User: The target is a DUF3237 domain-containing protein from Roseburia, possibly a single domain of it: MEVLKLYIHVNGCEKVESECATVQMISFDGRCDGDYFRGEILPGGVDTQIYYKDQPSKLSARYLVQGIDHTGRGCRIFIENNGIMYDGETITRPVIYTDSIALKWMETASMHGTLTVVEGQPVITIYTDKNKNSGKGGKGSAT
The starting binder is a nanobody: EVQLVESGGGVVQPGGSLRLSCVASRIDYDLNRMAWYRQTPGNQRDWLATILFNGGRYYADSVKGRFTVSRDNAKNTVYLQMNSLRPEDTALYYCRDEIREYWGQGTLVTVSS

The two are predicted to dock like this:
Amino acid sequence: MEVLKLYIHVNGCEKVESECATVQMISFDGRCDGDYFRGEILPGGVDTQIYYKDQPSKLSARYLVQGIDHTGRGCRIFIENNGIMYDGETITRPVIYTDSIALKWMETASMHGTLTVVEGQPVITIYTDKNKNSGKGGKGSAT
Amino acid sequence: EVQLVESGGGVVQPGGSLRLSCVASRIDYDLNRMAWYRQTPGNQRDWLATILFNGGRYYADSVKGRFTVSRDNAKNTVYLQMNSLRPEDTALYYCRDEIREYWGQGTLVTVSS
């Protein structure tokens, strides 16, 4: 079940390349939409990607969103989206904390994230794993 | 300062193929997230394809299955392979650096019946 959709605006990238890995720190902002929450991605979001030469590459994106939950109350959501990049595919598992009473269940729910591009814009979708056998098959999802 | 330069445009018959290239003007400019767009007169630029640094490829529905985006990091070049071309593919084609928001100058593709 889709719970968050994040429309990403990339605004920077810093990189270092070593013999073992390439590290990219991708700065972004944007907005968040969905049935449970609507808001904006606050400044300071960074997606740190580590590309290893001989093992699957990793990412960790850390950011805050600020907006209104589905009960109409203002809140913030912290998201640390951790994942593995392999063969052009990205599979993530988000860690979420929030000051929203209505969305507190996101702190303990089993979730995953996917990446796509829509009209040239990167879009991250976060799902709960509630419907393991009957759910829509997201790219890189496994439950 | 960097310039993105598209090439490979031209005139082709319907059903034909073309390969477009996009290069950066500086050898120390690392291509990262790169995209192809096209534009017809009087319209906004339409997104066609994106290639990520990790090799992830994404396509607009209008070109999926016919167009392939690729990259050659040794040549600092991104490509758009266009197959099964149709008259409606006639447009000015641009590459774009999606991180820095730089556009190329465009290369014209004409598919004439």
């Amino acid at each position: 079940m889709e719970v968050l959709k994040l429309y990403i605006h990339v605004n920077g990238c810093e990189k270092v390349e070593s013999e073992c890995a390439t590290v990219q720190m991708i700065s972004f902002d944007g907005r968040c939409d969905g049935d449970y929450f609507r808001g904006e991605i606050l400044p300071g979001g960074v997606d740190t990607q580590i590309y290893y030469k001989d093992q699957p590459s990793k990412l960790s994106a850390r950011y805050l969103v600020q907006g209104i939950d589905h009960t109409g109350r203002g809140c913030r959501i912290f998201i640390e989206n951790n994942g593995i990049m392999y063969d052009g595919e990205t599979i993530t598992r988000p860690v979420i904390y929030t000051d929203s009473i209505a969305l507190k269940w996101m702190e303990t729910a089993s979730m995953h994230g996917t990446l796509t591009v829509v009209e040239g814009q990167p879009v991250i979708t976060i799902y709960t794993d509630k419907n393991k056998n009957s759910g829509k098959g997201g790219k890189g999802s496994a439950t | 300062e960097v310039q993105l330069v598209e090439s490979g445009g031209g005139v082709v018959q319907p059903g034909g193929s073309l390969r477009l290239s996009c290069v950066a003007s500086r050898i120390d400019y690392d291509l990262n997230r790169m995209a192809w767009y096209r534009q017809t007169p009087g319209n906004q630029r339409d997104w066609l394809a994106t290639i990520l640094f990790n090799g992830g490829r994404y396509y607009a529905d209008s070109v999926k299955g016919r167009f392939t985006v690729s990259r050659d990091n040794a040549k600092n070049t991104v490509y758009l392979q266009m197959n099964s071309l149709r008259p409606e593919d006639t447009a000015l084609y641009y590459c774009r650096d999606e991180i820095r928001e730089y556009w190329g100058q465009g290369t014209l593709v004409t598919v004439s019946s």
How does it sit?

Advisor: Every structure and outcome here is computed, not measured. Numbering runs sequentially along each chain, with no antibody scheme.

The nanobody lies mostly across the target's strands. In CDR1, Asp30 forms a salt bridge with target Lys15, and Asn32 hydrogen-bonds to Gln24. In CDR2, Phe53 rests on target Thr22, Gln24 and Tyr51, Asn54 on Tyr51 and Met85, and Tyr58 on Thr116 and Val117. In CDR3, Ile99 covers target Val10, Gly12 and Cys13, while Glu101 hydrogen-bonds to His9. Framework Trp47 meets target Val117, Glu119 and Gly120.

User: What does the binder swap Glu98→Asn do in CDR3?

Advisor: It is expected to help, and this design becomes the parent sequence, the base for further swaps. Both side chains only graze target Val10 and Gly120, so contacts don't explain the gain. Shedding a negative charge may matter.

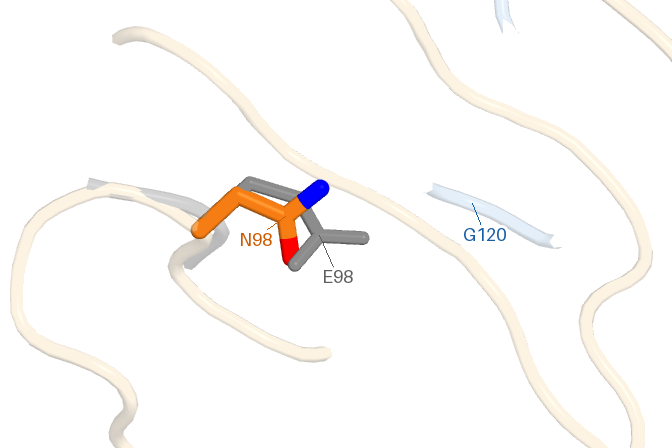
Glu98→Asn near target Gly120, with the old side chain gray, the new one orange and target residues blue. In every panel, a dashed line is a polar contact in that particular model; the description keeps to bonds found in a majority of the models.

User: And Phe53→Ile in CDR2?

Advisor: This design underperforms badly in silico. Phe53 lies against target Thr22, Gln24 and Tyr51, whereas isoleucine yields no reliable pose. A branched side chain may be a poor substitute for a flat ring here.

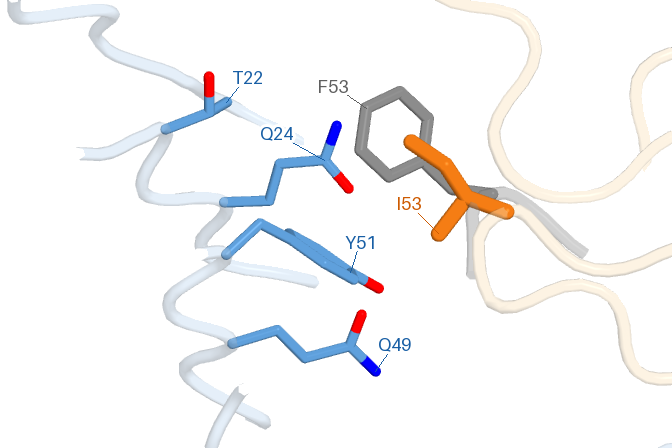
Phe53→Ile with target Thr22, Gln24, Gln49 and Tyr51.

User: What about Phe53→Tyr?

Advisor: It is predicted to be harmful, though less so than isoleucine. The ring remains, yet the binding pose becomes uncertain. The added hydroxyl may be hard to accommodate among target Thr22, Gln24 and Tyr51.

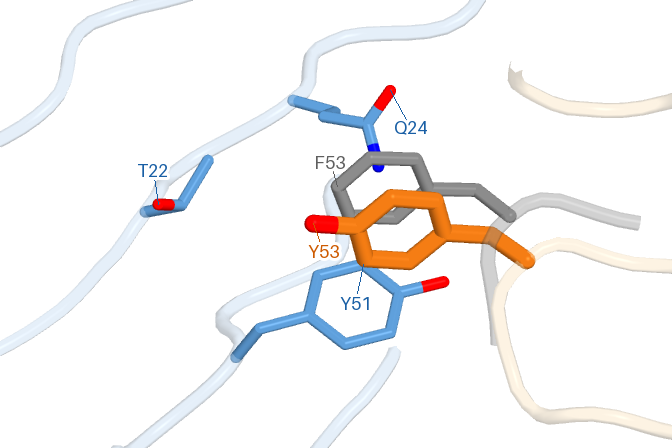
Phe53→Tyr with target Thr22, Gln24 and Tyr51.

User: How does Asn32→Phe fare in CDR1?

Advisor: It is expected to hurt a great deal. Phenylalanine cannot make the asparagine's hydrogen bond to target Gln24, and no dependable pose emerges. The lost bond or the extra bulk could be responsible.

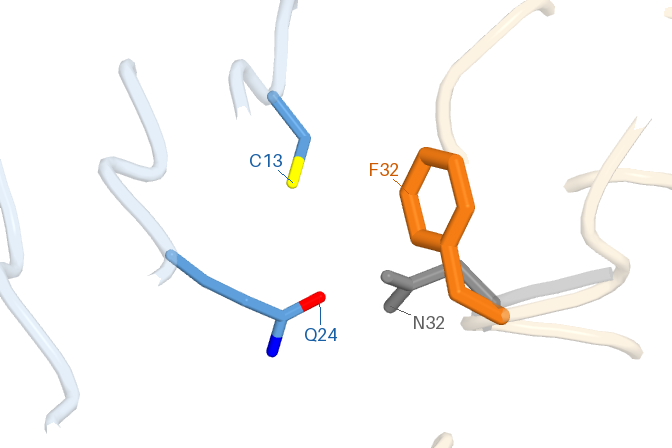
Asn32→Phe laid onto the parent's pose, with target Cys13 and Gln24.

User: What happens with Thr50→Arg in CDR2?

Advisor: The swap is predicted to be very harmful. Threonine just brushes target Val117, and with arginine the nanobody has no clear placement. A long, charged side chain probably fits poorly beside that nonpolar residue.

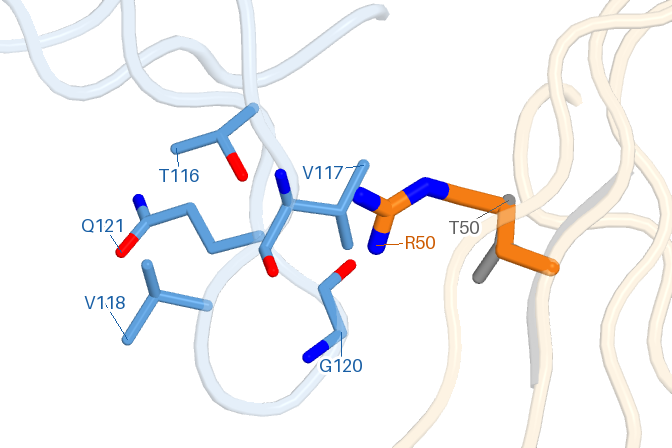
Thr50→Arg laid onto the parent's pose, with target Thr116, Val117, Val118 and Gly120.

User: And Gly56→Leu, in the same loop?

Advisor: It underperforms by a wide margin in silico. Gly56 hardly reaches target Gly88, yet leucine leaves the pose unresolved. The loop may need glycine's backbone freedom, or lack room for a side chain.

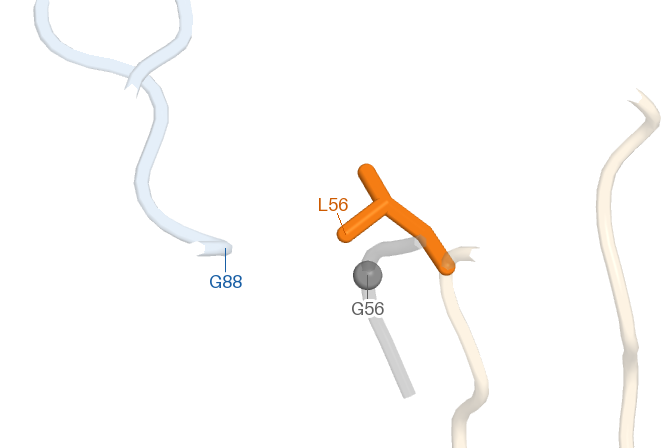
Gly56→Leu near target Gly88.

User: What does Asp30→Phe do in CDR1?

Advisor: It is expected to hurt severely. The salt bridge to target Lys15 is no longer possible, and no trustworthy pose remains. This design alone cannot separate losing the charge from adding a greasy ring.

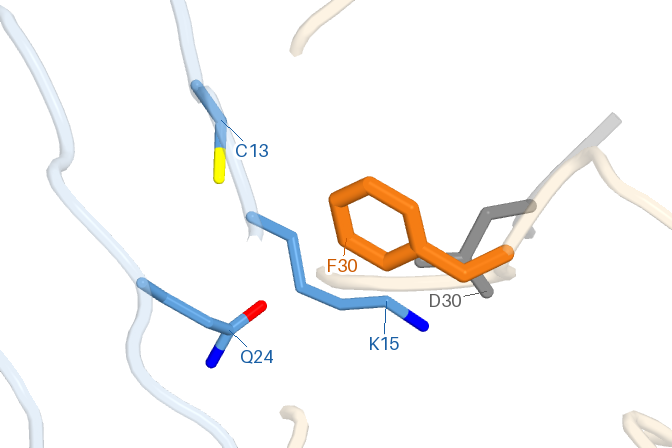
Asp30→Phe with target Cys13, Lys15 and Gln24.

User: How about Asn54→Lys in CDR2?

Advisor: Lysine is predicted to be strongly harmful. Asparagine sits against target Tyr51, while the variant has no well-defined binding mode. A flexible, positively charged chain may suit that aromatic neighbour poorly.

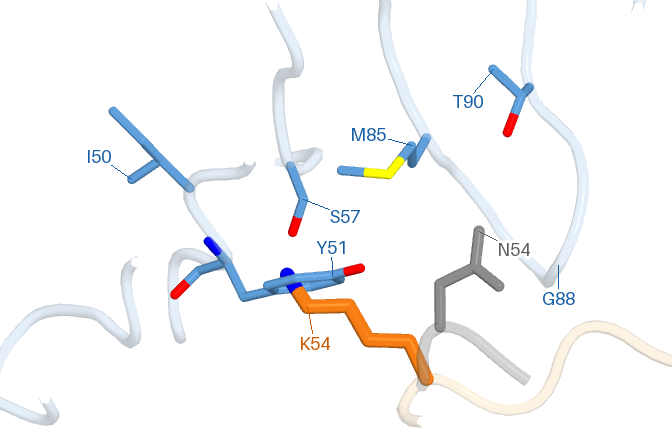
Asn54→Lys laid onto the parent's pose, with target Tyr51, Met85 and Thr90.

User: And Leu52→Phe, also in CDR2?

Advisor: This design outperforms the parent sequence in silico and replaces it. Leucine scarcely reaches target Leu115, but phenylalanine presses on both Leu115 and Val117, plausibly covering that hydrophobic patch better. Binder Tyr58 also gains a hydrogen bond to the Leu115 backbone, while binder Ile99 leaves target Gly12.

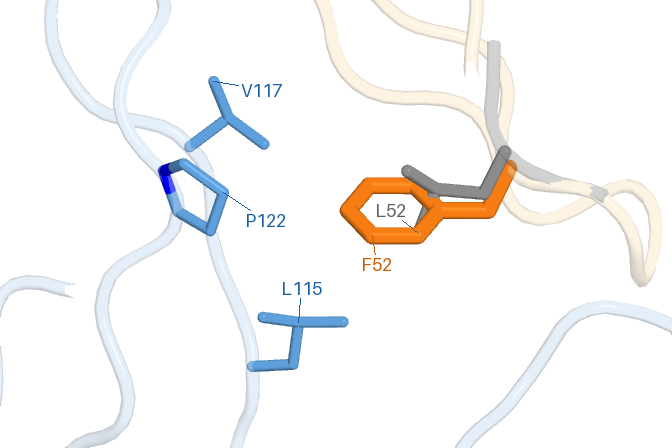
Leu52→Phe with target Leu115, Val117 and Pro122.

User: What comes of Gly55→Ala in that loop?

Advisor: It is expected to hurt greatly. Glycine only skims target Gly88, yet adding a methyl group leaves no reliable pose. Contacts don't account for that; the loop may need a backbone shape that glycine adopts more easily.

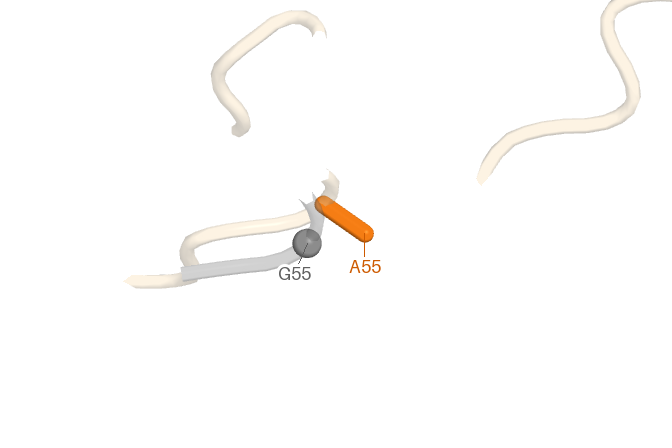
Close-up of Gly55→Ala, with no target residue near enough to be drawn.

User: What about Asn54→Leu?

Advisor: Like lysine, it underperforms heavily in silico. In the current parent sequence, Asn54 nestles against target Tyr51 and Met85; with leucine, the placement is uncertain. Similar size and greater hydrophobicity are evidently not enough, so shape or polarity may count.

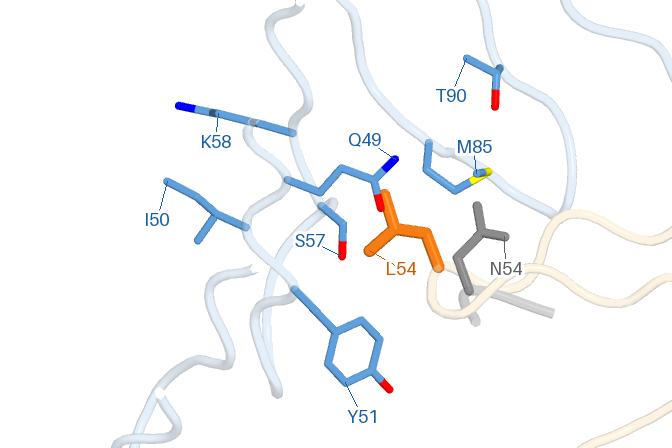
Asn54→Leu with target Gln49, Tyr51, Met85 and Thr90.

User: How does Arg33→Tyr do in CDR1?

Advisor: It is predicted to be helpful and joins the parent sequence. Arginine makes only glancing contact with target Val10, Ile26 and Pro122, whereas tyrosine settles on Val10. Binder Phe53 also trades target Tyr51 for Val10, Cys13 and Ile26. A neutral ring likely suits this nonpolar surface better than a charge, though the Phe53 shift may contribute.

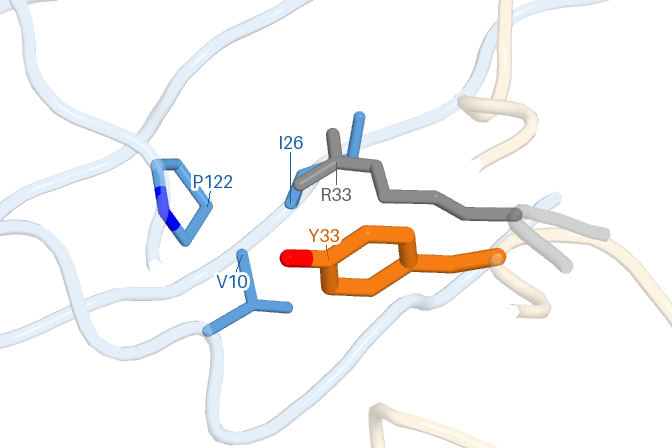
Arg33→Tyr with target Val10, Ile26 and Pro122.

User: And Phe53→Thr on that background?

Advisor: It is expected to hurt. Phenylalanine spans target Val10, Cys13, Gln24 and Ile26, but threonine rests only on Tyr51. Binder Ile99 picks up Val10 and Cys13, apparently without making up the loss. Together with isoleucine and tyrosine, this suggests a preference for a plain aromatic ring.

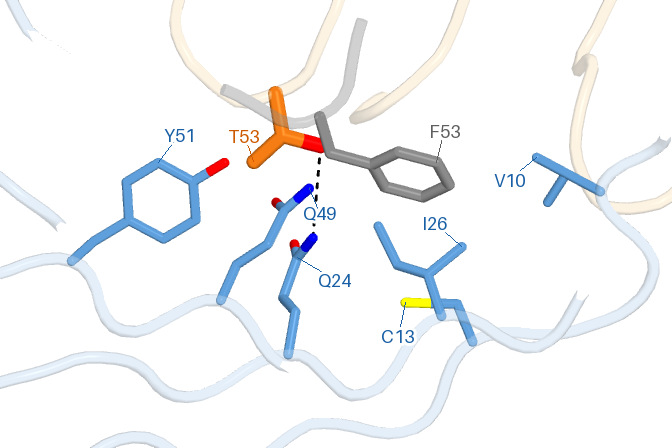
Phe53→Thr with target Val10, Cys13, Gln24, Ile26 and Tyr51.

User: What does Phe52→Gly do?

Advisor: The design falls far behind, underperforming in silico. In the parent sequence, the ring covers target Leu115, Val117 and Pro122, while glycine keeps no lasting contact. The order of phenylalanine, then leucine, then glycine suggests that hydrophobic coverage matters here.

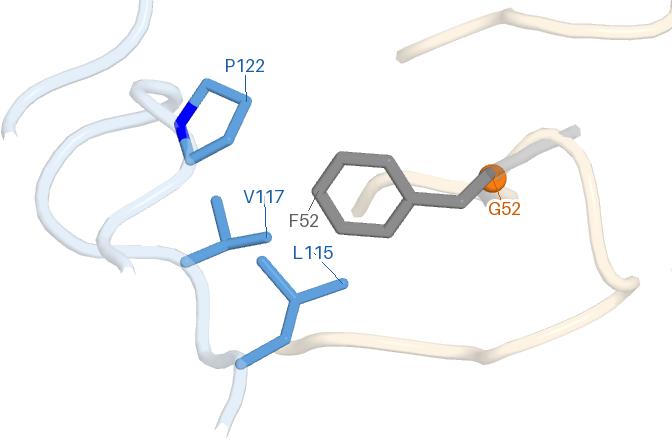
Phe52→Gly with target Leu115, Val117 and Pro122.

User: How about Tyr58→Phe in CDR2?

Advisor: It is predicted to be harmless, with no real gain, so Tyr58 stays. Either ring lies along target Leu115, Thr116 and Val117, which suggests the hydroxyl is dispensable.

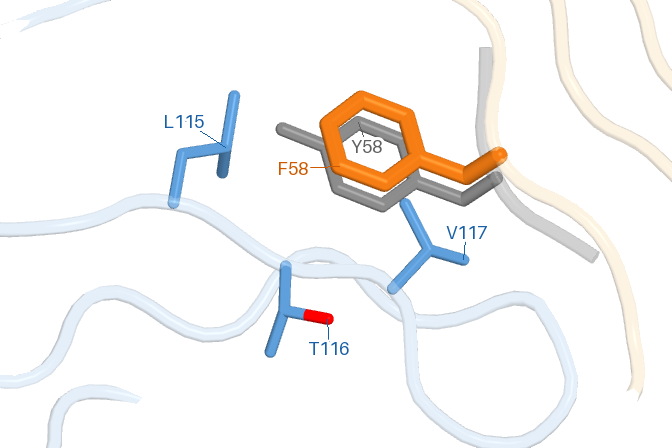
Tyr58→Phe with target Leu115, Thr116 and Val117.

User: And Asn54→Tyr?

Advisor: It performs about level in silico and is not kept. Tyrosine loses Asn54's backbone hydrogen bond to target Tyr51, but still touches Tyr51 and Met85 and extends to Gly88, Glu89, Thr90 and Leu115. Binder Tyr33 gains target Pro122 and binder Thr50 gains Val117, while Phe53 leaves Val10, Cys13 and Ile26 for Tyr51.

These changes may cancel out. Bulk alone cannot explain the lysine and leucine results; perhaps this spot prefers a flat, neutral group with some polarity.

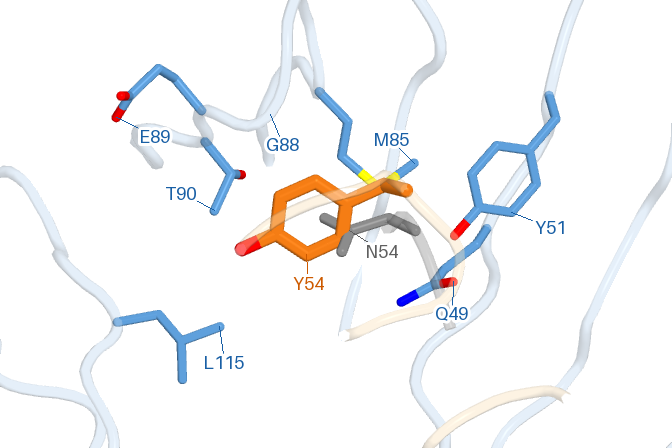
Asn54→Tyr with target Tyr51, Met85, Gly88, Glu89, Thr90 and Leu115.

User: What about Asp30→His?

Advisor: It is expected to make little difference, so Asp30 remains. The salt bridge to target Lys15 fades to a faint touch. Binder Thr50 gains target Val117, binder Ile99 gains Cys13, and Phe53 again moves from Val10, Cys13 and Ile26 to Tyr51. The salt bridge thus looks optional in this background. Phenylalanine, tried on an earlier parent sequence, may have suffered from being nonpolar.

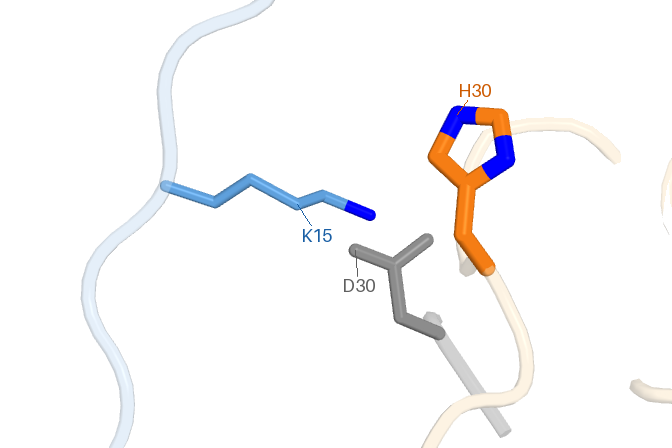
Asp30→His near target Lys15.

User: Which design comes out best overall?

Advisor: The one carrying Arg33→Tyr + Leu52→Phe + Glu98→Asn. It far outperforms the start in silico, although its predicted interface is only moderately confident.

Its sequence is: EVQLVESGGGVVQPGGSLRLSCVASRIDYDLNYMAWYRQTPGNQRDWLATIFFNGGRYYADSVKGRFTVSRDNAKNTVYLQMNSLRPEDTALYYCRDNIREYWGQGTLVTVSS

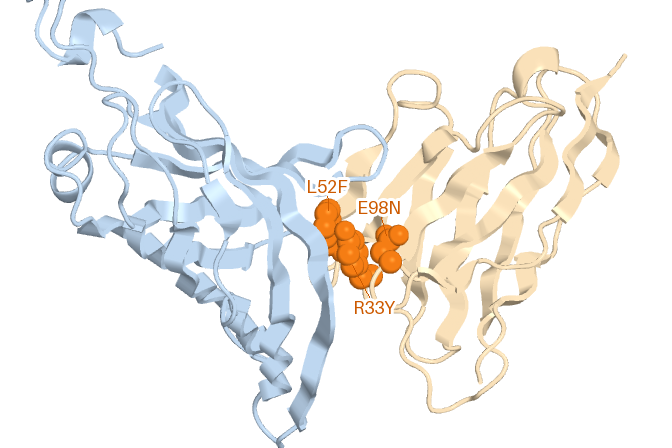
The whole final complex, with the target pale blue, the binder pale orange and side chains that differ from the start as orange spheres.

User: What does this target want from a binder?

Advisor: The predictions favor aromatic rings over its nonpolar strand surfaces: binder Phe52 on target Leu115, Val117 and Pro122, Tyr33 on Val10, and Phe53 on Val10, Cys13, Gln24 and Ile26. Tyrosine or phenylalanine serves at binder position 58, along target Leu115 to Val117.

Around those rings, they favor polar binder residues: Asn32 bonding to target Gln24, aspartate or histidine at 30 near Lys15, asparagine or tyrosine at 54 beside Tyr51 and Met85, and asparagine over glutamate at 98. Binder Trp47 and Glu101 keep their starting contacts, but their importance is untested.

The swaps to avoid, by these predictions, are leucine or lysine at 54, arginine at 50, phenylalanine at 30 or 32, glycine at 52, and isoleucine, tyrosine or threonine at 53. They also favor leaving binder Gly55 and Gly56 alone: both have little contact with the target, yet may hold CDR2 in shape.